The starting design is an antibody Fv, a paired heavy and light variable domain, set against a DUF1931 family protein from Alphaproteobacteria. Its heavy chain faces the target's N-terminal helix and the loop after it, while its light chain lies mainly along a loop near the C-terminus.

Target sequence: MEKLFRRTGDLVLDKSDLKRLEDFLHGKVGDLVIRGEANAKANNLEVIRPWDLPITKGLQETIHRFRAANADLQLTDYFSGLVGSPPSDLAIGDEAQARFPEIAGGLSFALAETFKILDPKLKNPTTQDWDRAYRVFELLL

Starting design: VH: QVQLVQSGAEVKKPGASVKVSCKASGYTFTSDDIHWVRQAPGQGLEWMGYIDPLIDQTKYNEKFRGKATMTSDTSASTAYMELSSLRSDDTAVYYCAREDDDDLDLAYWGQGTTVTVSS VL: DIVMTQSPSTLSASVGDRVTITCKASQDISSYLAWYQQKPGKAPKLLISDTSTLQSGVPSRFSGSGSGTEFTLTISSLQPDDFATYFCQQQRGWPLTFGQGTKLEIK

Backbone model:
């Protein structure tokens, strides 16, 4: 996990930052499931499919970066345990569930890039740095 | 026990180059970055950069970009720093250092290598 | 670059005194501040990490405090072994930067 941030932008996350990261990822995957449920219901489906999840072009690009890096990082099991199975009124299809680890990986890359865009010299994010990054994601995801 | 042992003192003429070594022991060499810190005579400490020996990734303080080149040899558990085009104001003690297990600060230091540049 | 400014530059004190060294950052560094001790001819020694966390083997008379932009190192009862130069260092941003140092002289 720490190597993802070190390699993406020379960022170091301490123990409190790792908890903030985990809460961020859990919340954002949950938000995608809520919107995916709405999309599935709008199409009269009883199961959330992978394409019901509203993945932006930017997030899809960071998912691709995660896939490429994951050969060395080996984070799929970590993210699987972290995001789990978010609550939903509809069943989450197996193919949708299987994407959650890479979505979490892509969100992690997106977060690292956001920190570096906001402050290119950042090493250890402060509470203020996290608050700024959260506000960006609140506007866009 | 983590230990960093540096190469001995060097006396060089202006325009020459020097390569300082930092041999690590007591831990897995590729598990932590090696930083380089300079101290000119009677002056404070300046961070020069680091190398991640696992992937050969380096980060330089912009002040030393083009002056310093950081490398490592994982088979010898040794980090190197080469200084090129030496000038008299490169006269300093050069330290290698490793971060602590939490990667927040420089917990382990070599004994320092004095480089003297004089005509 | 984040500039770290220490005061005083030189401090003379007697054994048993309480001494305080101040470090000011040019921007908010949260708690990402370390203190080092350096004796003549020796490498720096890490005393305190993350503003206030005492390193193993460091006497309990050393303490650190502060947050944001102002930090202090305190020695509650100065001992002869405490003669040294002290440096603060920020870890919030690249490049890592040190204060200019405070030379503690024992009277």
């Amino acid at each position: 996990m720490e190597k993802l941030f070190r390699r993406t932008g020379d960022l170091v996350l301490d123990k409190s930052d790792l908890k903030r990261l985990e809460d961020f990822l859990h919340g954002k995957v949950g938000d995608l499931v809520i919107r995916g449920e709405a999309n599935a219901k709008a199409n009269n489906l009883e199961v959330i499919r992978p394409w019901d999840l509203p993945i932006t072009k930017g997030l899809q690009e960071t998912i691709h970066r995660f896939r490429a890096a994951n050969a060395d990082l080996q984070l799929t099991d970590y993210f699987s345990g972290l995001v789990g199975s978010p609550p939903s009124d509809l069943a989450i299809g197996d193919e949708a569930q299987a994407r959650f680890p890479e979505i979490a990986g892509g969100l992690s890359f997106a977060l690292a890039e956001t920190f570096k865009i906001l402050d290119p010299k950042l090493k250890n994010p402060t509470t203020q740095d996290w608050d700024r990054a959260y506000r960006v994601f609140e506007l866009l995801l | 026990q983590v230990q960093l042992v540096q190469s001995g003192a060097e006396v060089k003429k202006p325009g020459a180059s020097v390569k300082v070594s930092c041999k690590a022991s007591g831990y897995t060499f590729t598990s932590d970055d090696i930083h380089w810190v300079r101290q000119a005579p009677g002056q404070g400490l300046e961070w020069m950069g680091y190398i991640d020996p696992l992937i050969d990734q380096t980060k330089y303080n912009e002040k030393f970009r083009g002056k310093a080149t950081m490398t490592s040899d994982t088979s010898a558990s040794t980090a190197y720093m080469e200084l090129s085009s030496l000038r008299s104001d490169d006269t300093a003690v050069y330290y290698c250092a490793r971060e602590d297990d939490d990667d927040l600060d420089l917990a382990y230091w070599g004994q320092g290598t004095t480089v003297t540049v004089s005509s | 670059d984040i500039v770290m400014t220490q005061s005083p530059s030189t401090l003379s004190a007697s054994v048993g005194d309480r001494v305080t060294i101040t470090c000011k950052a040019s921007q908010d560094i949260s708690s990402y501040l370390a203190w080092y001790q350096q004796k003549p001819g020796k490498a720096p020694k890490l005393l305190i990490s993350d503003t206030s966390t005492l390193q193993s083997g460091v006497p309990s008379r050393f303490s650190g405090s502060g947050s944001g932009t102002e930090f202090t190192l305190t020695i509650s009862s100065l001992q002869p072994d405490d003669f040294a130069t002290y440096f603060c260092q920020q870890q919030r941003g690249w490049p890592l930067t040190f204060g200019q140092g405070t030379k503690l002289e024992i009277k």

All structures and binding outcomes here are computer predictions, not measurements. Residues are numbered sequentially along each chain, and those of the antibody are marked heavy or light.

Heavy D33 and E99 form salt bridges with target R6, heavy I55 rests against target R7, and heavy Y50 and K59 hold target D10. In CDR-L3, light Q91, R92, W94 and L96 meet the target loop around K123, partly through backbone hydrogen bonds. Light S30 and Y32 sit alongside, and light D1 pairs with target K121. Each new design is made from the best so far, called the working design, and compared with it.

The first design swaps heavy D101G in CDR-H3, where the aspartate has no lasting contact with the target. This is predicted to weaken binding, and the swap is dropped. Glycine makes no steady contact either, so the contacts do not explain the loss. One possibility is that glycine leaves the loop too flexible.

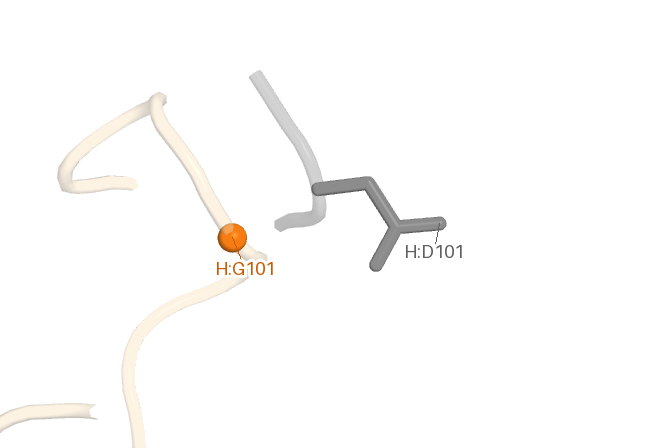
Heavy D101G is shown with the old side chain in gray and the new residue in orange; target residues, blue in close-ups, are too distant to appear here. In every panel, a dashed line is a polar contact in that particular model; only those that persist from model to model count as bonds in the text.

Next comes light R92Y. The arginine forms salt bridges with target D119 and D129, leans on target L122, and pairs its backbone with that of target K123 and N124. The swap is predicted to weaken binding greatly and is discarded. The variant cannot be placed reliably on the target, so its contacts are unknown. Tyrosine has no positive charge to offer the aspartates, and its rigid ring may fit poorly where a flexible chain lay.

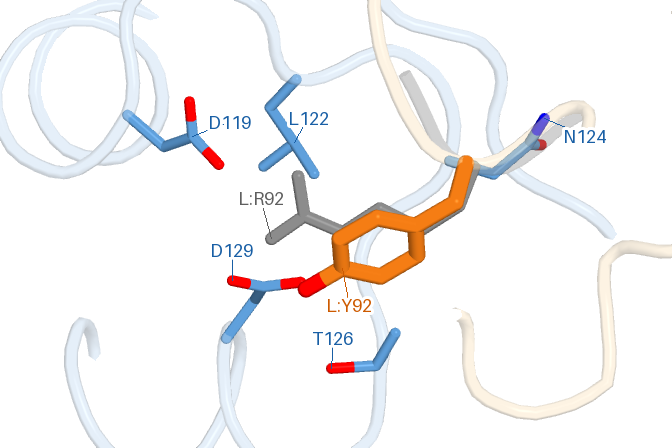
Light R92Y is laid onto the earlier design's pose, with target D119, L122, N124, T126 and D129.

Another design combines heavy L54E with heavy D101G. The leucine, in CDR-H2, only grazes target K3 and R7, and the aspartate has no steady partner. Predicted binding is about unchanged, so the working design stays. Heavy E54 forms a salt bridge with target R7, as does nearby heavy D52, while heavy G101 remains unengaged and light Q91 loses its backbone hydrogen bond to target N124. Since heavy D101G alone is unfavorable, the glutamate probably offsets its cost by matching the helix's positive charge.

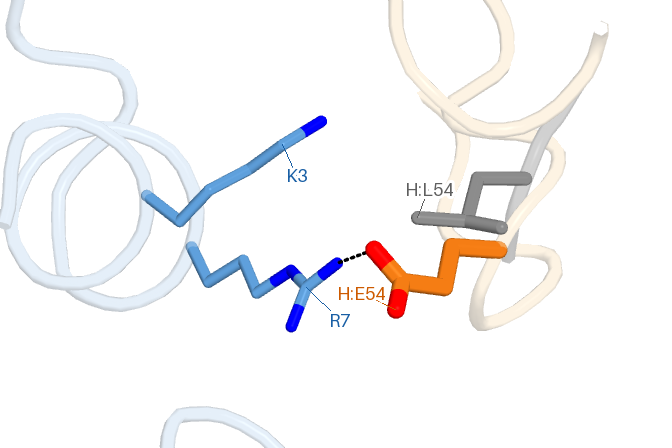
Heavy L54E is shown beside target K3 and R7.

Heavy K59E and light S30R are then tried together. The lysine lies against target D10 in a salt bridge, and the serine touches target T126. A large weakening of binding is predicted, with no dependable pose, and neither swap is kept. Glutamate would plausibly repel target D10, and arginine may crowd the space that serine occupied, but the pair does not reveal which matters more.

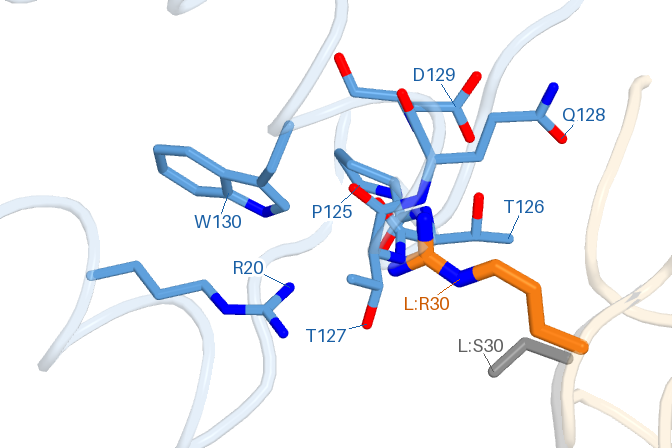
Light S30R is laid onto the earlier design's pose, near target R20 and P125 through W130.

Light Q91L replaces a glutamine that hydrogen bonds to target K123 and, through its backbone, to target N124. The model predicts weaker binding, so glutamine stays. Leucine makes only a backbone hydrogen bond to target K123. Nearby, light S30 loses contact with target T126, and light Y32 loses its bond to the backbone of target P125. The polar side chain may therefore both engage the lysine and help seat neighboring CDR-L1.

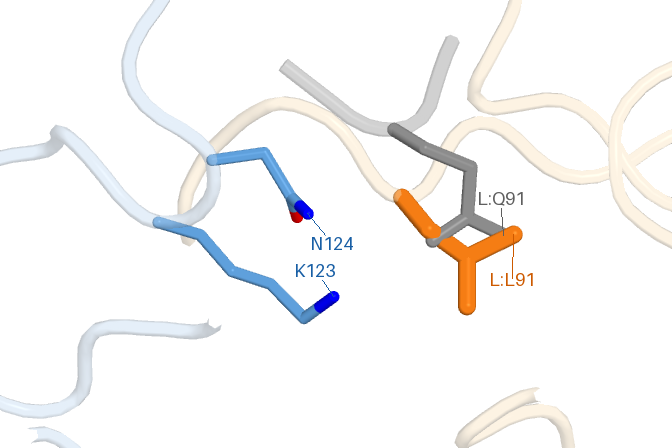
Light Q91L is shown with target K123 and N124.

Light R92G removes the side chain that reaches target D119, D129 and L122. It is predicted to weaken binding and is set aside. No trustworthy pose emerges. Both glycine and tyrosine fall short here, which suggests that arginine's charge and reach matter in their own right. The larger loss with tyrosine may reflect an added cost of accommodating its ring.

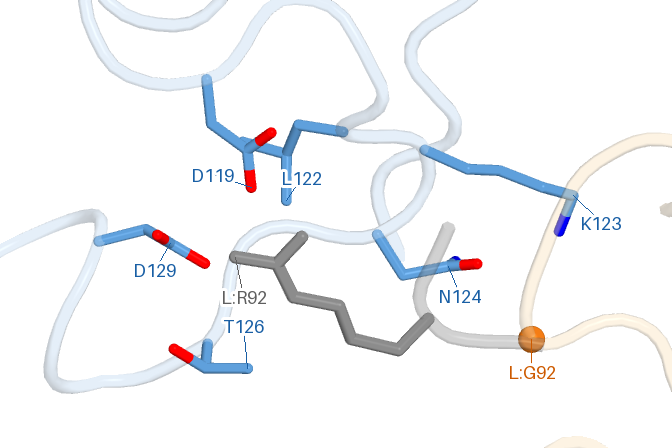
Light R92G is shown among target D119, L122, K123, N124, T126 and D129.

The next design pairs heavy L54E with light S30D, replacing the leucine that skims target K3 and R7 and the serine that touches target T126. The pair is predicted to strengthen binding, and this becomes the working design. Heavy E54 forms salt bridges with target K3 and R7, and heavy D52 also engages that arginine. Light D30 stays against target T126 and adds a hydrogen bond to the backbone of target T127. Carboxylates suit both basic side chains and backbone NH groups, so either swap could contribute, and their shares are not separated.

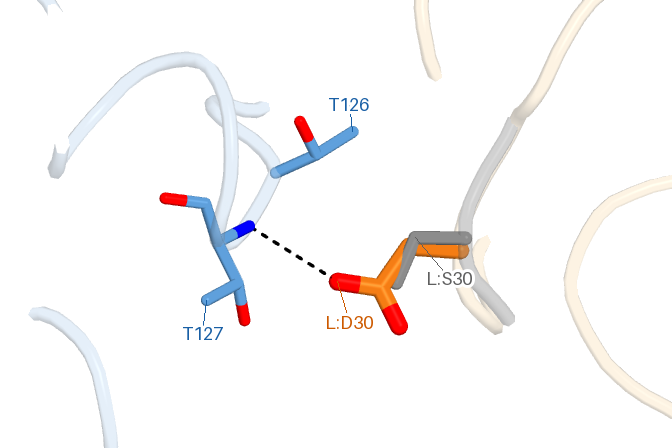
Light S30D is shown beside target T126 and T127.

On this background, heavy Q57K changes a CDR-H2 glutamine that only brushes target R6, R7 and D10. Predicted binding holds level, and the working design is retained. The lysine does form a salt bridge with target D10. An exposed ion pair may gain little more than it costs to displace the water around its charges.

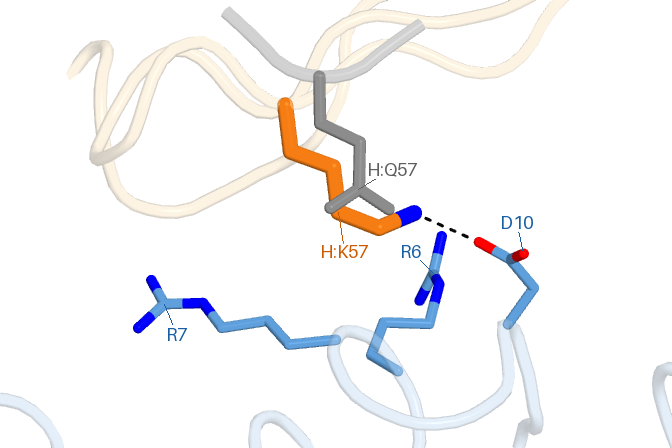
Heavy Q57K is shown with target R6, R7 and D10.

Heavy I55D and light Y32L come as a pair. The isoleucine rests on target R7. In the working design, the tyrosine hydrogen bonds to target D14, D17 and the backbone of P125, and lies against target N124 and T126. The prediction shows little change in binding, and neither swap is adopted.

Light L32 keeps only the contact with target N124, and heavy D55 scarcely reaches target R7. Heavy D52 and E54 lose their salt bridges to target R7, and heavy E99 loses its bridge to target R6. New contacts may compensate, as heavy Y50 settles against target R6 and light D30 hydrogen bonds to target T127. The tyrosine's hydrogen bonds appear dispensable.

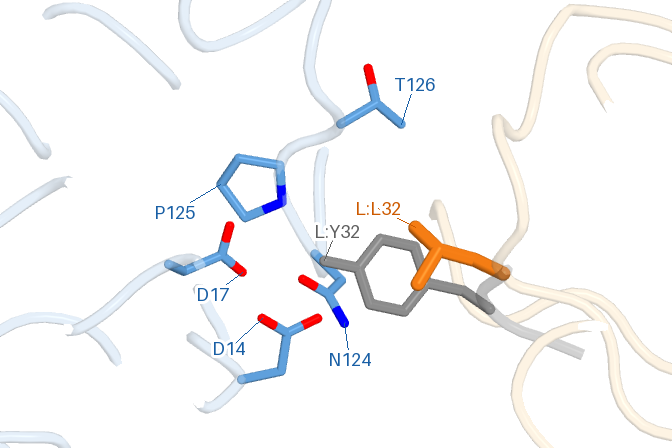
Light Y32L is shown with target D14, D17, N124, P125 and T126.

Light D30R and Y32R put arginines into CDR-L1. They replace the aspartate that meets target T126 and T127 and the tyrosine that spans target D14, D17 and N124 through T126. Binding is predicted to weaken sharply, and the design is dropped. Its placement is too uncertain to assign contacts, though long, like-charged neighbors could crowd or repel each other. Both designs with arginine at light position 30 fare badly, but each carries another swap, so that residue remains only a suspect.

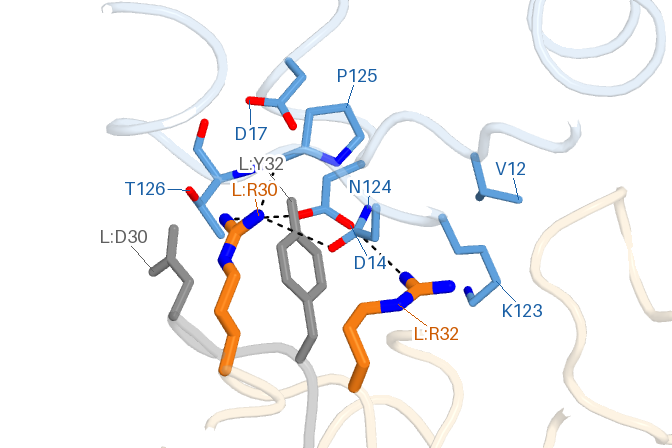
Light Y32R and D30R are shown near target V12, D14, D17 and K123 through T126.

Heavy I55D is now tried alone, removing the isoleucine that lies against target R7. It leaves predicted binding much as it was and is not carried forward. The aspartate finds no steady partner. Heavy D52 shifts from target R7 to R6, heavy E54 loses target R7, and heavy E99 loses target R6. Another acid in this already acidic region seems to rearrange the pairings without net benefit.

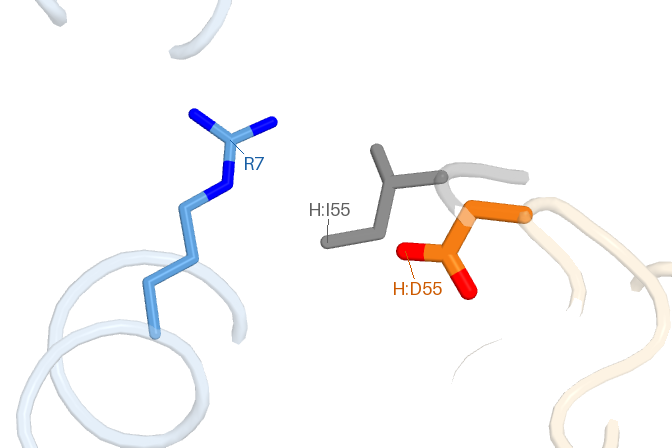
Heavy I55D is shown beside target R7.

Heavy D33N neutralizes the CDR-H1 aspartate that forms a salt bridge with target R6. No clear change in binding is predicted, and aspartate stays. Asparagine makes only glancing contact with the arginine, and light Q91 loses its backbone bond to target N124. The salt bridge may be expendable because heavy E99 also pairs with target R6.

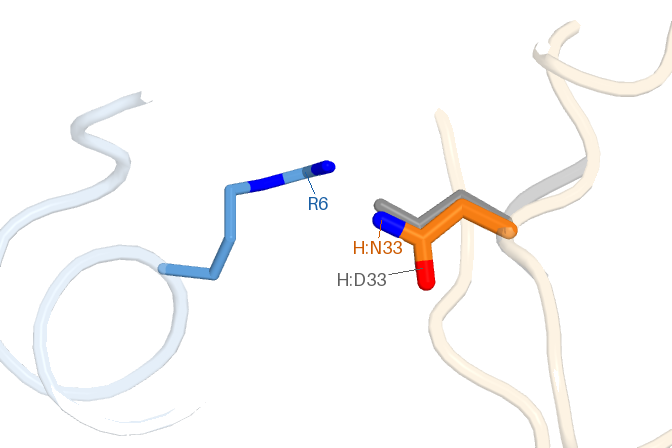
Heavy D33N is shown beside target R6.

Light L96F enlarges a CDR-L3 leucine that sits against target K123. The swap is predicted to weaken binding severely and is rejected. Without a reliable pose the cause is uncertain, but since both residues are hydrophobic, size and shape are the likely issue. There may be no room for a ring beside the lysine.

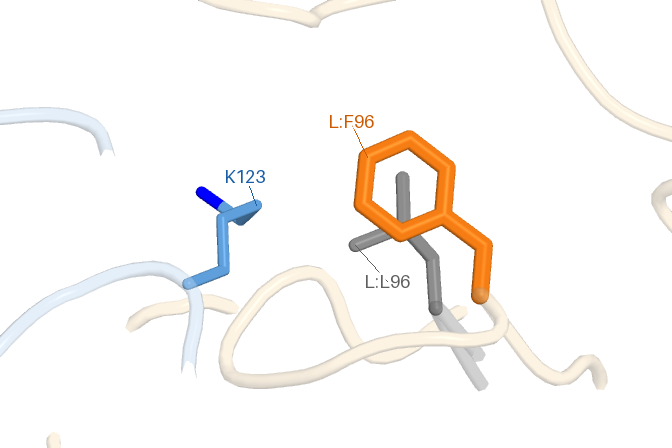
Light L96F is shown with target K123.

Heavy Y50N and D52Q alter CDR-H2, where the tyrosine hydrogen bonds to target D10 and the aspartate pairs with target R7. Modelled binding stays about the same, so the working design stands. Heavy N50 has no persistent contact, while heavy Q52 hydrogen bonds to target D10. The glutamine may be taking over part of the tyrosine's role.

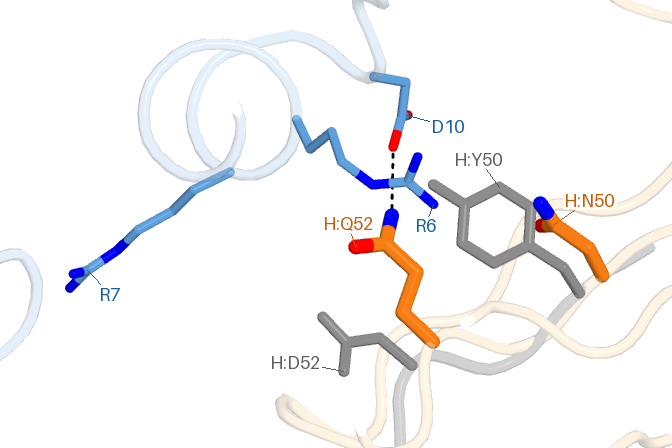
Heavy D52Q and Y50N are shown with target R6, R7 and D10.

Light Y32K replaces the tyrosine that bonds to target D14, D17 and P125 and covers target N124 and T126. Stronger binding is predicted, and the swap joins the working design. Lysine forms a salt bridge with target D14 while still lying along target N124 and T126. Light D30 gains a hydrogen bond to target T127, and light Q91 loses its backbone bond to target N124.

Lysine probably suits this site because its slender chain preserves the packing while delivering a charge to the acidic patch, which leucine cannot do. Arginine is also positive, but it appears only alongside light D30R, so its own effect is unknown.

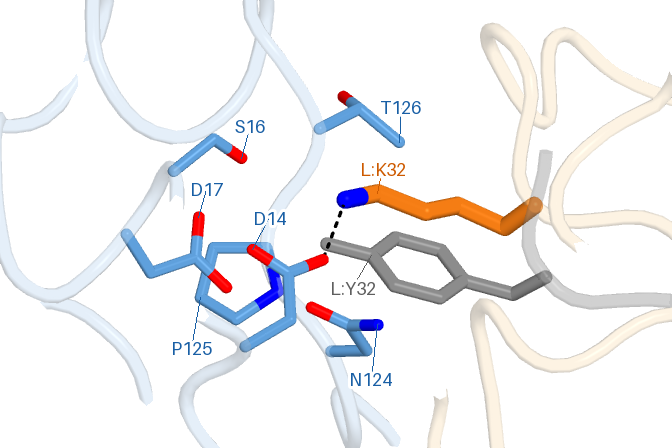
Light Y32K is shown with target D14, S16, D17, N124, P125 and T126.

Heavy Q57K is tried on this working design, in which the glutamine hydrogen bonds to target D10. Here it is predicted to strengthen binding, and it is kept. The lysine forms a salt bridge with target D10 and also a hydrogen bond to the backbone of target R6. That backbone bond is absent in the earlier, neutral attempt and may account for the difference. The two backgrounds differ only by light Y32K, so a swap on one chain can alter the value of a swap on the other, perhaps through a small shift in seating.

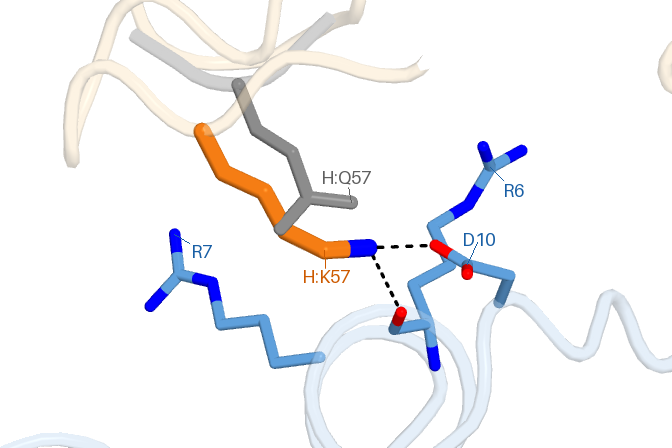
Heavy Q57K is shown near target R6, R7 and D10.

Heavy L104F enlarges a CDR-H3 leucine that rests on target V12. Predicted binding is essentially unaffected, and leucine is retained. Phenylalanine touches target E2 as well as V12, heavy E99 gains a salt bridge to target K123, and light K32 gains a hydrogen bond to target N124. The site seems to have room for a ring, though the contacts do not explain why these additions bring no gain.

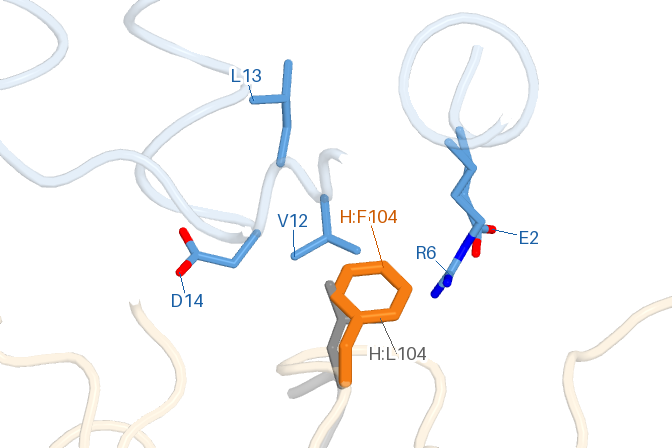
Heavy L104F is shown with target E2, R6, V12, L13 and D14.

The best design overall carries heavy L54E and Q57K with light S30D and Y32K. It is predicted to bind far more strongly than the starting design, and its interface is modelled with moderate confidence.

Final design: VH: QVQLVQSGAEVKKPGASVKVSCKASGYTFTSDDIHWVRQAPGQGLEWMGYIDPEIDKTKYNEKFRGKATMTSDTSASTAYMELSSLRSDDTAVYYCAREDDDDLDLAYWGQGTTVTVSS VL: DIVMTQSPSTLSASVGDRVTITCKASQDIDSKLAWYQQKPGKAPKLLISDTSTLQSGVPSRFSGSGSGTEFTLTISSLQPDDFATYFCQQQRGWPLTFGQGTKLEIK

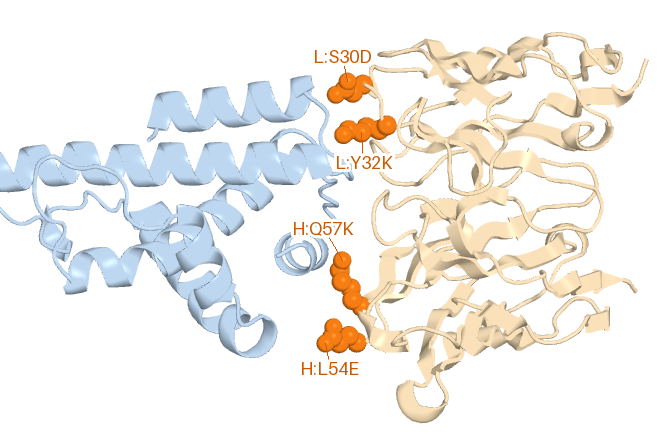
The final complex is shown with the target in pale blue, the antibody in pale orange, and side chains that differ from the start as orange spheres.

For this target, the predictions favor a binder that matches charge patch by patch. Acidic residues face target K3, R6 and R7, notably glutamate at heavy 54, supported by heavy D33, D52 and E99. Lysines at heavy 57 and 59 meet target D10, and lysine at light 32 meets target D14. A short aspartate at light 30 fits beside target T126 and T127. CDR-L3 appears to anchor the interface, with arginine at light 92 for target D119 and D129, and polar light Q91 and compact, hydrophobic light L96 around target K123. Light W94 also contacts that lysine, although no swap tests it.

The predictions disfavor replacing light R92, putting leucine at light 91 or a ring at light 96, and introducing glycine at heavy 101. On the less direct evidence of paired swaps, they also disfavor an acid at heavy 59 and arginines at light 30 and 32. Heavy positions 33, 50, 52, 55 and 104 tolerate the swaps tried, but gain no predicted binding from them.